# Editing a minibinder against a reaction center cytochrome c subunit

The site considered here poses a mixed chemical problem: a binder has to cover nonpolar helical surface while also accommodating charged side chains and the exposed backbone of neighboring loops. The target was the photosynthetic reaction center cytochrome c subunit from Bacteroidota, and the binder was a helical miniprotein of 91 residues. All structures and binding effects described here were computed, not measured.

Target sequence: MRNLKFLTPVLFLLVLFTSLSSMQSPTAKGEVQKDSLAADRAMHIARVKDVITGKENMPADSVFSNIKIFKGVPAGRILAIMDIGYSQSLGVSCGHCHDTNDFASEIKPEKQITREMWAFAAKTRSMLKDIKGLKSETPMVNCTTCHRGQVKPALSLN

Starting binder sequence: SKEEVIAKLEELQAQLEKIIEKFKALGTPASEKYAKDAEQLLKEFLNALEAAKKATDAPEEIERGQNVYDAIDMMFSYPQQRLQQLQAQQQ

Backbone model:
């Protein structure tokens, strides 16, 4: 028997492995490109905005797939929520929470976490409105109150 | 609960209109830009309010109205925060 039968499966796996590695590891370039966060955000927002042109006032669940907590919300408002409410408030790219090749995917656990954080924030805003003795006429809380442009809120004054 | 959603939305409408007036009163180019962004949010809000008035009491339609309220209420906080920051800069 020839060794070719055993070498063929191994060579095929190595080719697939090296192809995946080549696609994913150009020499640590990700660490050099951190200052491109804003450009990456703008590119993704612009792409989605172009796709939904003329549909901005339609319900998000009739425009986007896999909408869970924003059913009925205008599709154009989803972009502002993702841009200002999540991405800028937490200081993350779209890829922190999404597979940017498939925004509807649930493969990243951060998507479900952000849904739960949204519910937490909404409940917190409701509870704040019930505090009657505050001097502020419009007390407020949103994602920036705790996150301040970072995923992990500060735990100290300094 | 349809009536509760509509009442909440009407209260938010009044608050948003006041924020827009305050931005315009500051009279800077930055505050005019924020007023314009808030006017777009108000336009989206008015469309959502009309949809809520036409909704039935079906649980799904109540949920959709609540989702719209939560989204607008949360997003309203950002222009409100910006206004507070600008006012603090002027004392």
């Amino acid at each position: 028997m020839r060794n070719l039968k055993f070498l063929t499966p191994v060579l095929f796996l190595l080719v697939l492995f090296t192809s995946l590695s080549s696609m994913q590891s150009p020499t640590a370039k990700g660490e050099v490109q951190k200052d491109s966060l804003a450009a990456d955000r703008a590119m993704h927002i612009a792409r989605v905005k172009d796709v939904i042109t003329g549909k901005e006032n339609m319900p998000a669940d009739s425009v986007f797939s896999n909408i869970k907590i924003f059913k009925g919300v205008p599709a154009g408002r989803i972009l502002a929520i993702m841009d200002i409410g999540y991405s800028q408030s937490l200081g993350v790219s779209c890829g922190h929470c999404h597979d940017t090749n498939d925004f509807a995917s649930e493969i990243k656990p951060e998507k479900q976490i952000t849904r739960e954080m949204w519910a937490f924030a909404a409940k917190t805003r409701s509870m704040l409105k019930d505090i009657k003795g505050l001097k502020s006429e419009t007390p407020m809380v949103n994602c920036t109150t705790c996150h301040r442009g970072q995923v992990k809120p500060a735990l100290s004054l300094n | 609960s349809k009536e509760e959603v509509i009442a909440k939305l009407e209260e938010l409408q009044a608050q948003l209109e006041k924020i827009i007036e305050k931005f315009k009163a500051l009279g800077t180019p930055a505050s005019e830009k924020y007023a314009k962004d808030a006017e777009q949010l108000l336009k989206e809000f008015l469309n959502a309010l009309e949809a809520a008035k036409k909704a039935t009491d079906a649980p799904e339609e109540i949920e959709r109205g609540q989702n719209v309220y939560d989204a607008i209420d949360m997003m309203f906080s950002y222009p409100q925060q910006r206004l507070q920051q600008l006012q603090a800069q002027q004392q």

The binder made most of its contacts through helix 3, with help from L41 and E44 on helix 2. Each candidate was made from the best design so far, called the parent, and compared with it.

## The polar edges of the site

The first candidate carried Q80R. Binder Q80 had hydrogen-bonded to target T138 and rested against M140. The variant was predicted to keep the affinity of the parent. The arginine preserved both interactions and added a hydrogen bond to the T138 backbone, while binder D73 lost its backbone hydrogen bond to target R125. Gains and losses may have offset each other, and the starting design remained the parent.

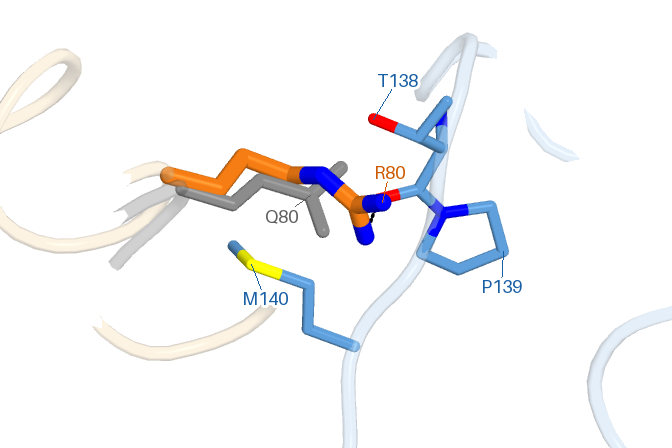
Q80R is shown near target T138, P139 and M140, with the old side chain gray, the new one orange and target residues blue. Here and below, any dashes link polar atoms that lie close in one sampled model; the description keeps to bonds found in a majority of the models.

Next came E44H/Q80E, which replaced both binder E44, the salt-bridge partner of target R77, and the glutamine beside target T138. Swapped into the parent, the pair did not alter predicted binding and was set aside. H44 lay against target G76 and R77 and hydrogen-bonded to the arginine, while E80 still engaged T138 and M140. Both replacements seemed able to take over much of the old residues' work.

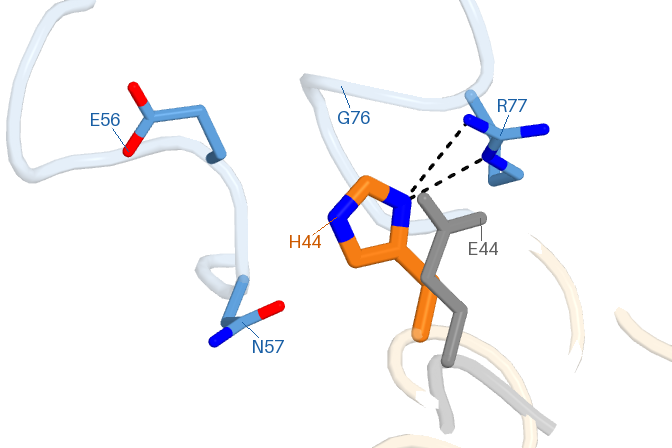
E44H is shown with target E56, N57, G76 and R77.

E44L/S77R changed the same glutamate along with binder S77, which had hydrogen-bonded to target N142. Binding probably persisted unchanged, so the parent stayed. L44 leaned on target R77 without a salt bridge. The binder's new arginine touched target V141 and made a backbone hydrogen bond with N142, but sat close to the like charge of R125. Added contact may have balanced poorer electrostatics, especially as binder D73 also lost its salt bridge to target K129.

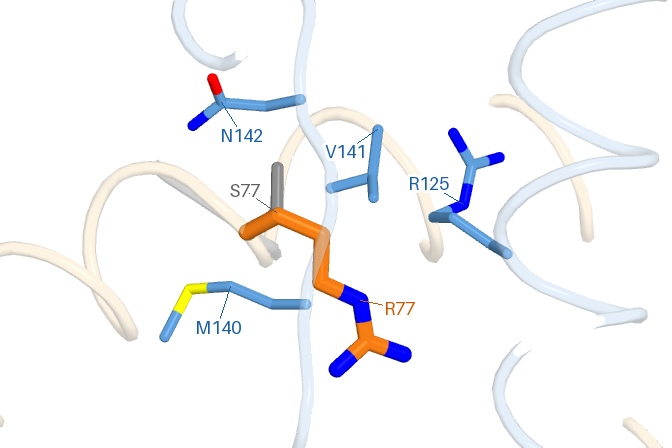
S77R is shown with target R125, M140, V141 and N142.

## The nonpolar center

In M74W/S77T, the serine beside target N142 changed together with binder M74, which had nestled against target W118, A121, R125 and N142. The model suggested that affinity stayed where it was, and neither edit was kept. W74 reached target F70, I81, G85, Y86 and C143 while retaining W118 and R125, and T77 preserved the hydrogen bond to N142. The site apparently had room for a large ring, though the wider contact brought this pair no net benefit.

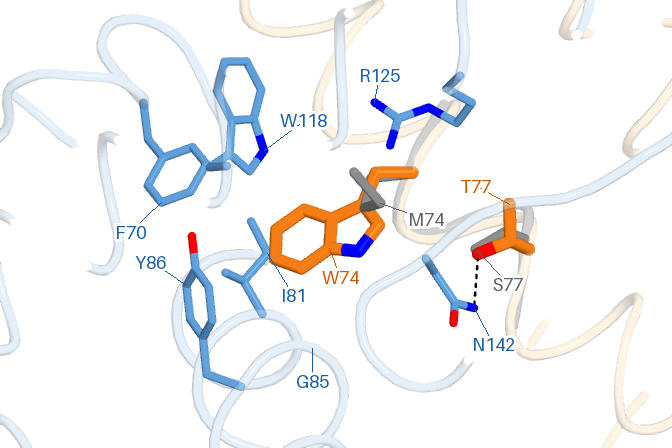
M74W and S77T are shown with target F70, I81, G85, Y86, W118, R125 and N142.

## Helix 1 and the margins of the interface

A14K altered a helix 1 residue that had no lasting contact with the target. With it introduced, computed affinity held steady. K14 also stayed out of the interface, and a new salt bridge between binder K22 and target E137 evidently counted for little. The edit was dropped.

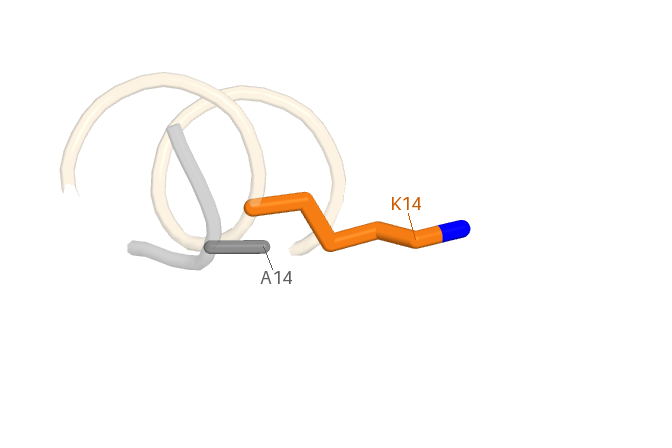
A14K is shown with no target residue near enough to draw.

V68I/D70N changed binder V68, which had rested on target G72 and V73, and binder D70, which had only grazed W118 and A122. Predicted recognition of the target equaled that of the parent, which was retained. I68 met the same loop residues and N70 merely brushed W118, so these conservative edits probably left the local fit much as it was.

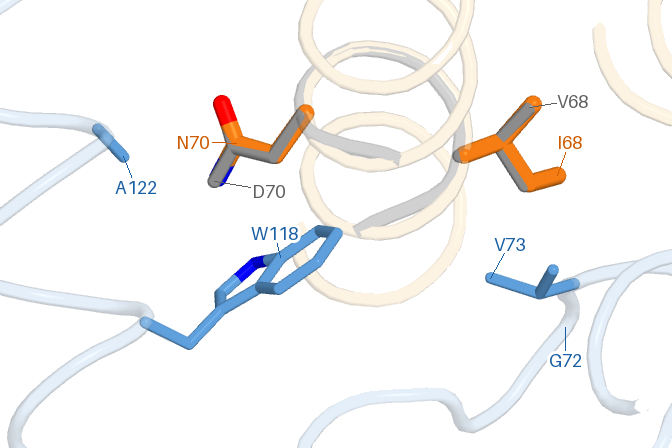
V68I and D70N are shown with target G72, V73, W118 and A122.

N47G removed a helix 2 side chain that had made only glancing contact with target N57. The variant was expected to bind as well as the parent and did not replace it. Glycine gave up that contact, which had presumably contributed little.

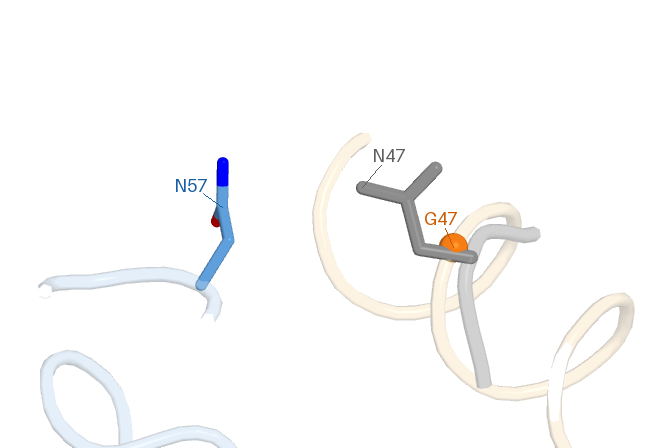
N47G is shown with target N57.

## Polar contacts with the target's loops

Q80E was then tried alone, at the binder glutamine that touched target T138 and M140. The change left modelled binding unaltered and was not adopted. This time E80 kept only the M140 contact. Since glutamine, arginine and glutamate all fared alike, neither the charge here nor the hydrogen bond to T138 appeared decisive.

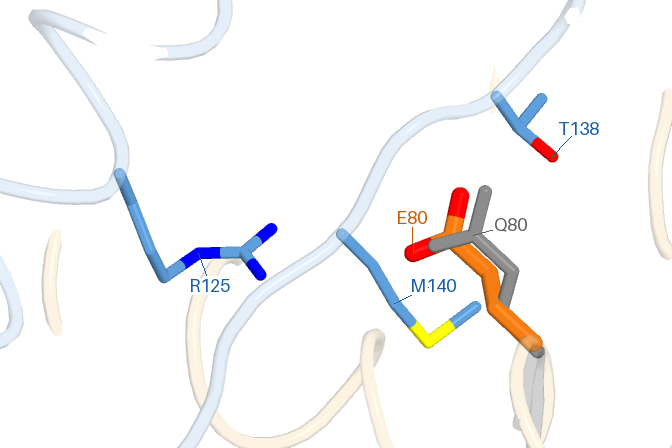
Q80E is shown with target R125, T138 and M140.

R64Q/N67E replaced binder R64, which had formed a salt bridge with target D61 and lain along K71 and G72, and binder N67, which had hydrogen-bonded to the K71 backbone. Binding to the target was probably unchanged, and the parent stood. Q64 still touched K71 and G72, but E67 only skimmed the loop, and both polar links were gone. They may have been worth little, as is common where water competes for the same groups.

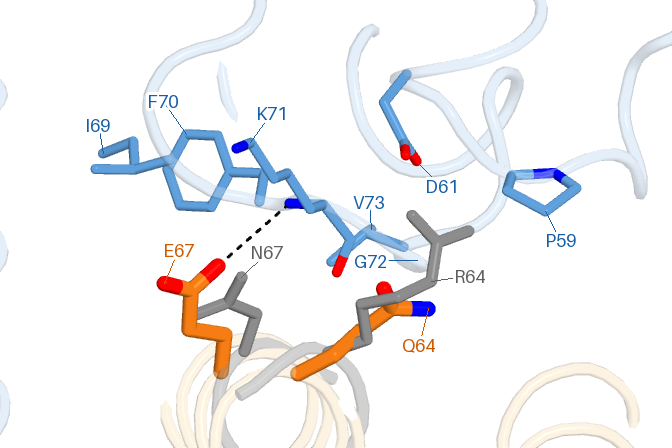
R64Q and N67E are shown with target P59, D61, I69, F70, K71, G72 and V73.

## Along the target's helices

D70W put a large ring in place of the binder aspartate at the fringe of target W118 and A122. The model left affinity at the parent's level, and the edit was discarded. W70 settled against A122, perhaps too small a surface to reward so much bulk.

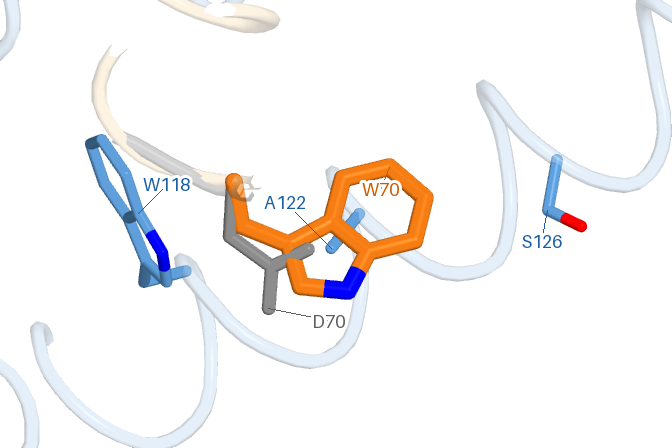
D70W is shown with target W118, A122 and S126.

Y78W replaced a binder tyrosine that had covered target I84, G85 and N142 and hydrogen-bonded to S89. Predicted affinity neither rose nor fell, so tyrosine stayed. W78 covered the same residues and reached T144, but the hydrogen bond to S89 disappeared, as did the one from binder Q81 to T144. Extra ring surface plausibly compensated for the lost polar contacts.

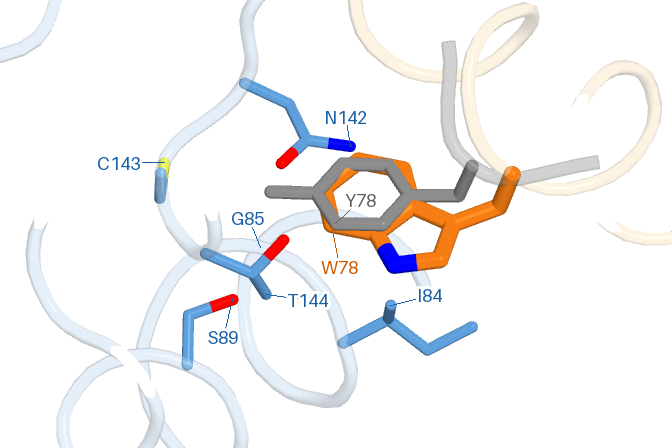
Y78W is shown with target I84, G85, S89, N142, C143 and T144.

E44Y returned to the binder glutamate paired with target R77. Modelled recognition matched that of the parent, which again remained. Y44 lay against target P74 and R77, suggesting that ring contact could stand in for the salt bridge.

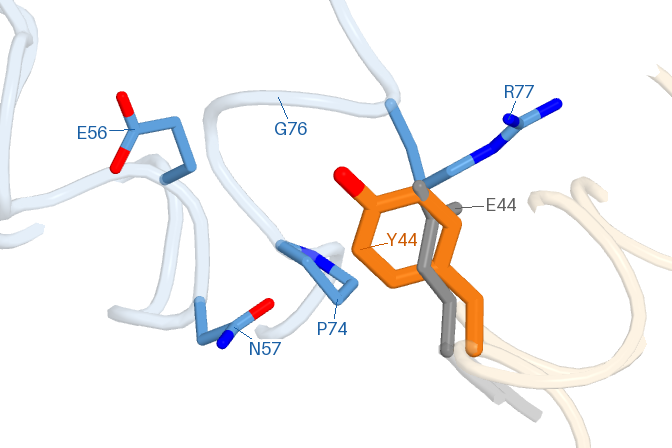
E44Y is shown with target E56, N57, P74, G76 and R77.

E44R reversed the charge on the binder's side of that salt bridge. The variant was predicted to retain the parent's affinity and was not carried forward. R44 touched target G76 and R77 despite the like charges. Every residue tried at position 44 had lain against R77, so contact may have mattered more there than charge.

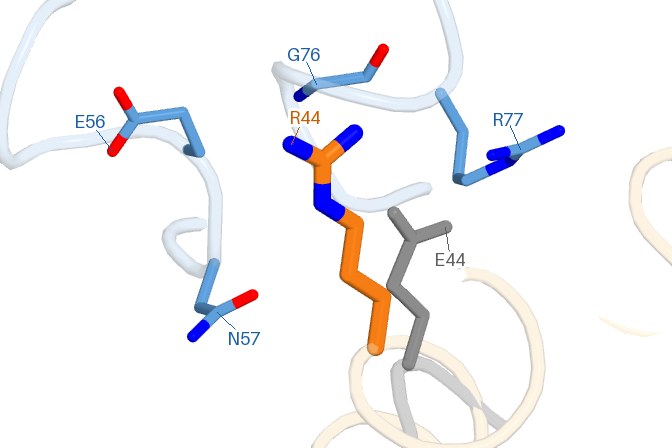
E44R is shown with target E56, N57, G76 and R77.

## The binder's framework

V5T exchanged a helix 1 valine, which had no regular contact with the target, for a polar residue of similar shape. Swapped into the parent, it boosted predicted binding, and this candidate became the new parent. T5 stayed clear of the target too, although binder E44 now pressed against target R77 as well as pairing with its charge. That contact had also appeared in candidates that gained nothing, so the contacts did not explain the result.

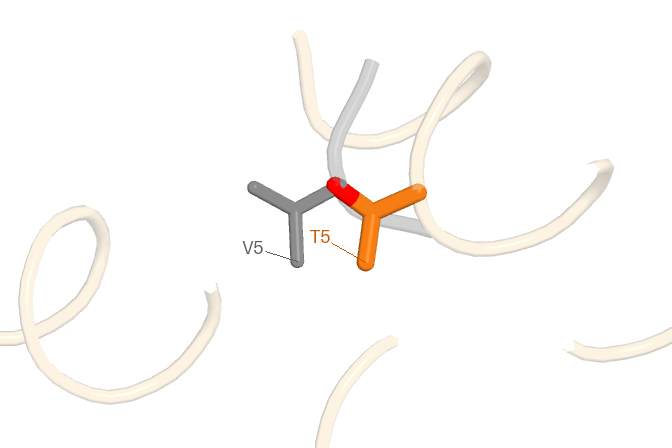
V5T is shown with no target residue near enough to draw.

S1N/F45N was added to the V5T parent, changing the binder's first residue and a helix 2 phenylalanine, neither of which had steadily touched the target. Binding probably improved, and both edits were kept. Neither asparagine joined the interface, but binder E44 gained contact with target P74 while binder R64 lost contact with G72. A subtle shift in how the helices sat was one possible cause, though neither edit could be credited alone.

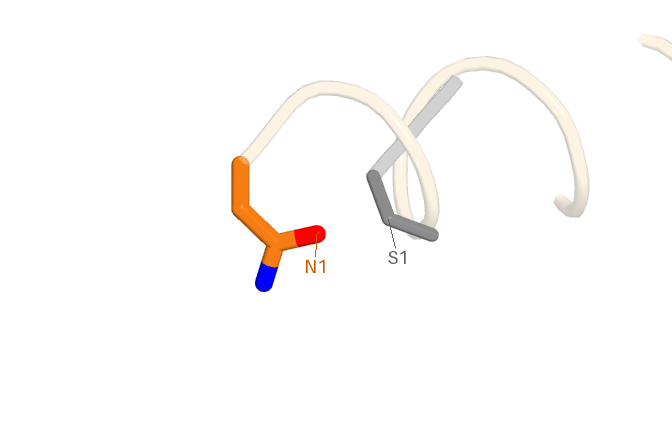
S1N is shown with no target residue near enough to draw.

## What the target wants from a binder

The best design overall carried S1N/V5T/F45N. It was predicted to bind far better than the starting design, with a confidently modelled interface.

Final binder sequence: NKEETIAKLEELQAQLEKIIEKFKALGTPASEKYAKDAEQLLKENLNALEAAKKATDAPEEIERGQNVYDAIDMMFSYPQQRLQQLQAQQQ

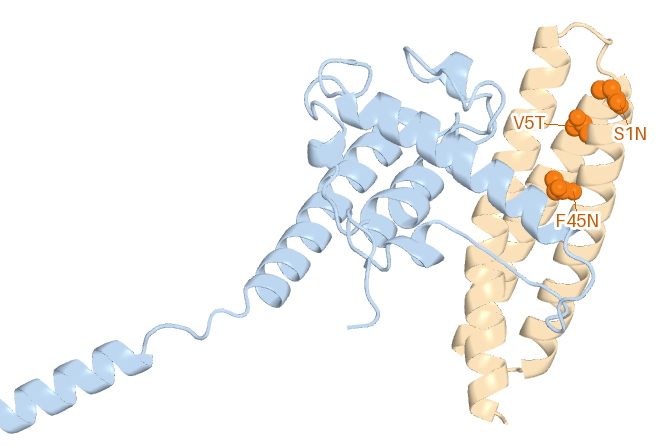
The final complex is shown with the target pale blue, the binder pale orange and the side chains that differ from the start as orange spheres.

The predictions favored keeping the original binding face. At its center were large, hydrophobic binder side chains: M74 against target W118 and A121, M75 against A80, I81 and I84, and Y78 over I84 and G85. Smaller nonpolar residues, binder V68 and A71, met target V73, while L41 and E44 lay against target R77. Around them, binder D73 supplied negative charge for target R125 and K129, and binder Y69, S77 and Q81 hydrogen-bonded to target K129, N142 and T144, respectively. Positions 41, 69, 71, 73, 75 and 81 were never edited, so their roles rested on modelled contacts alone.

Binder positions 44, 70 and 80 tolerated varied chemistry. No candidate was predicted to bind worse, but the results argued against adding bulk or charge merely to collect contacts. The predictions instead favored polar replacements outside the binding face, threonine at position 5 and the asparagine pair at 1 and 45, with the interface side chains left as they were.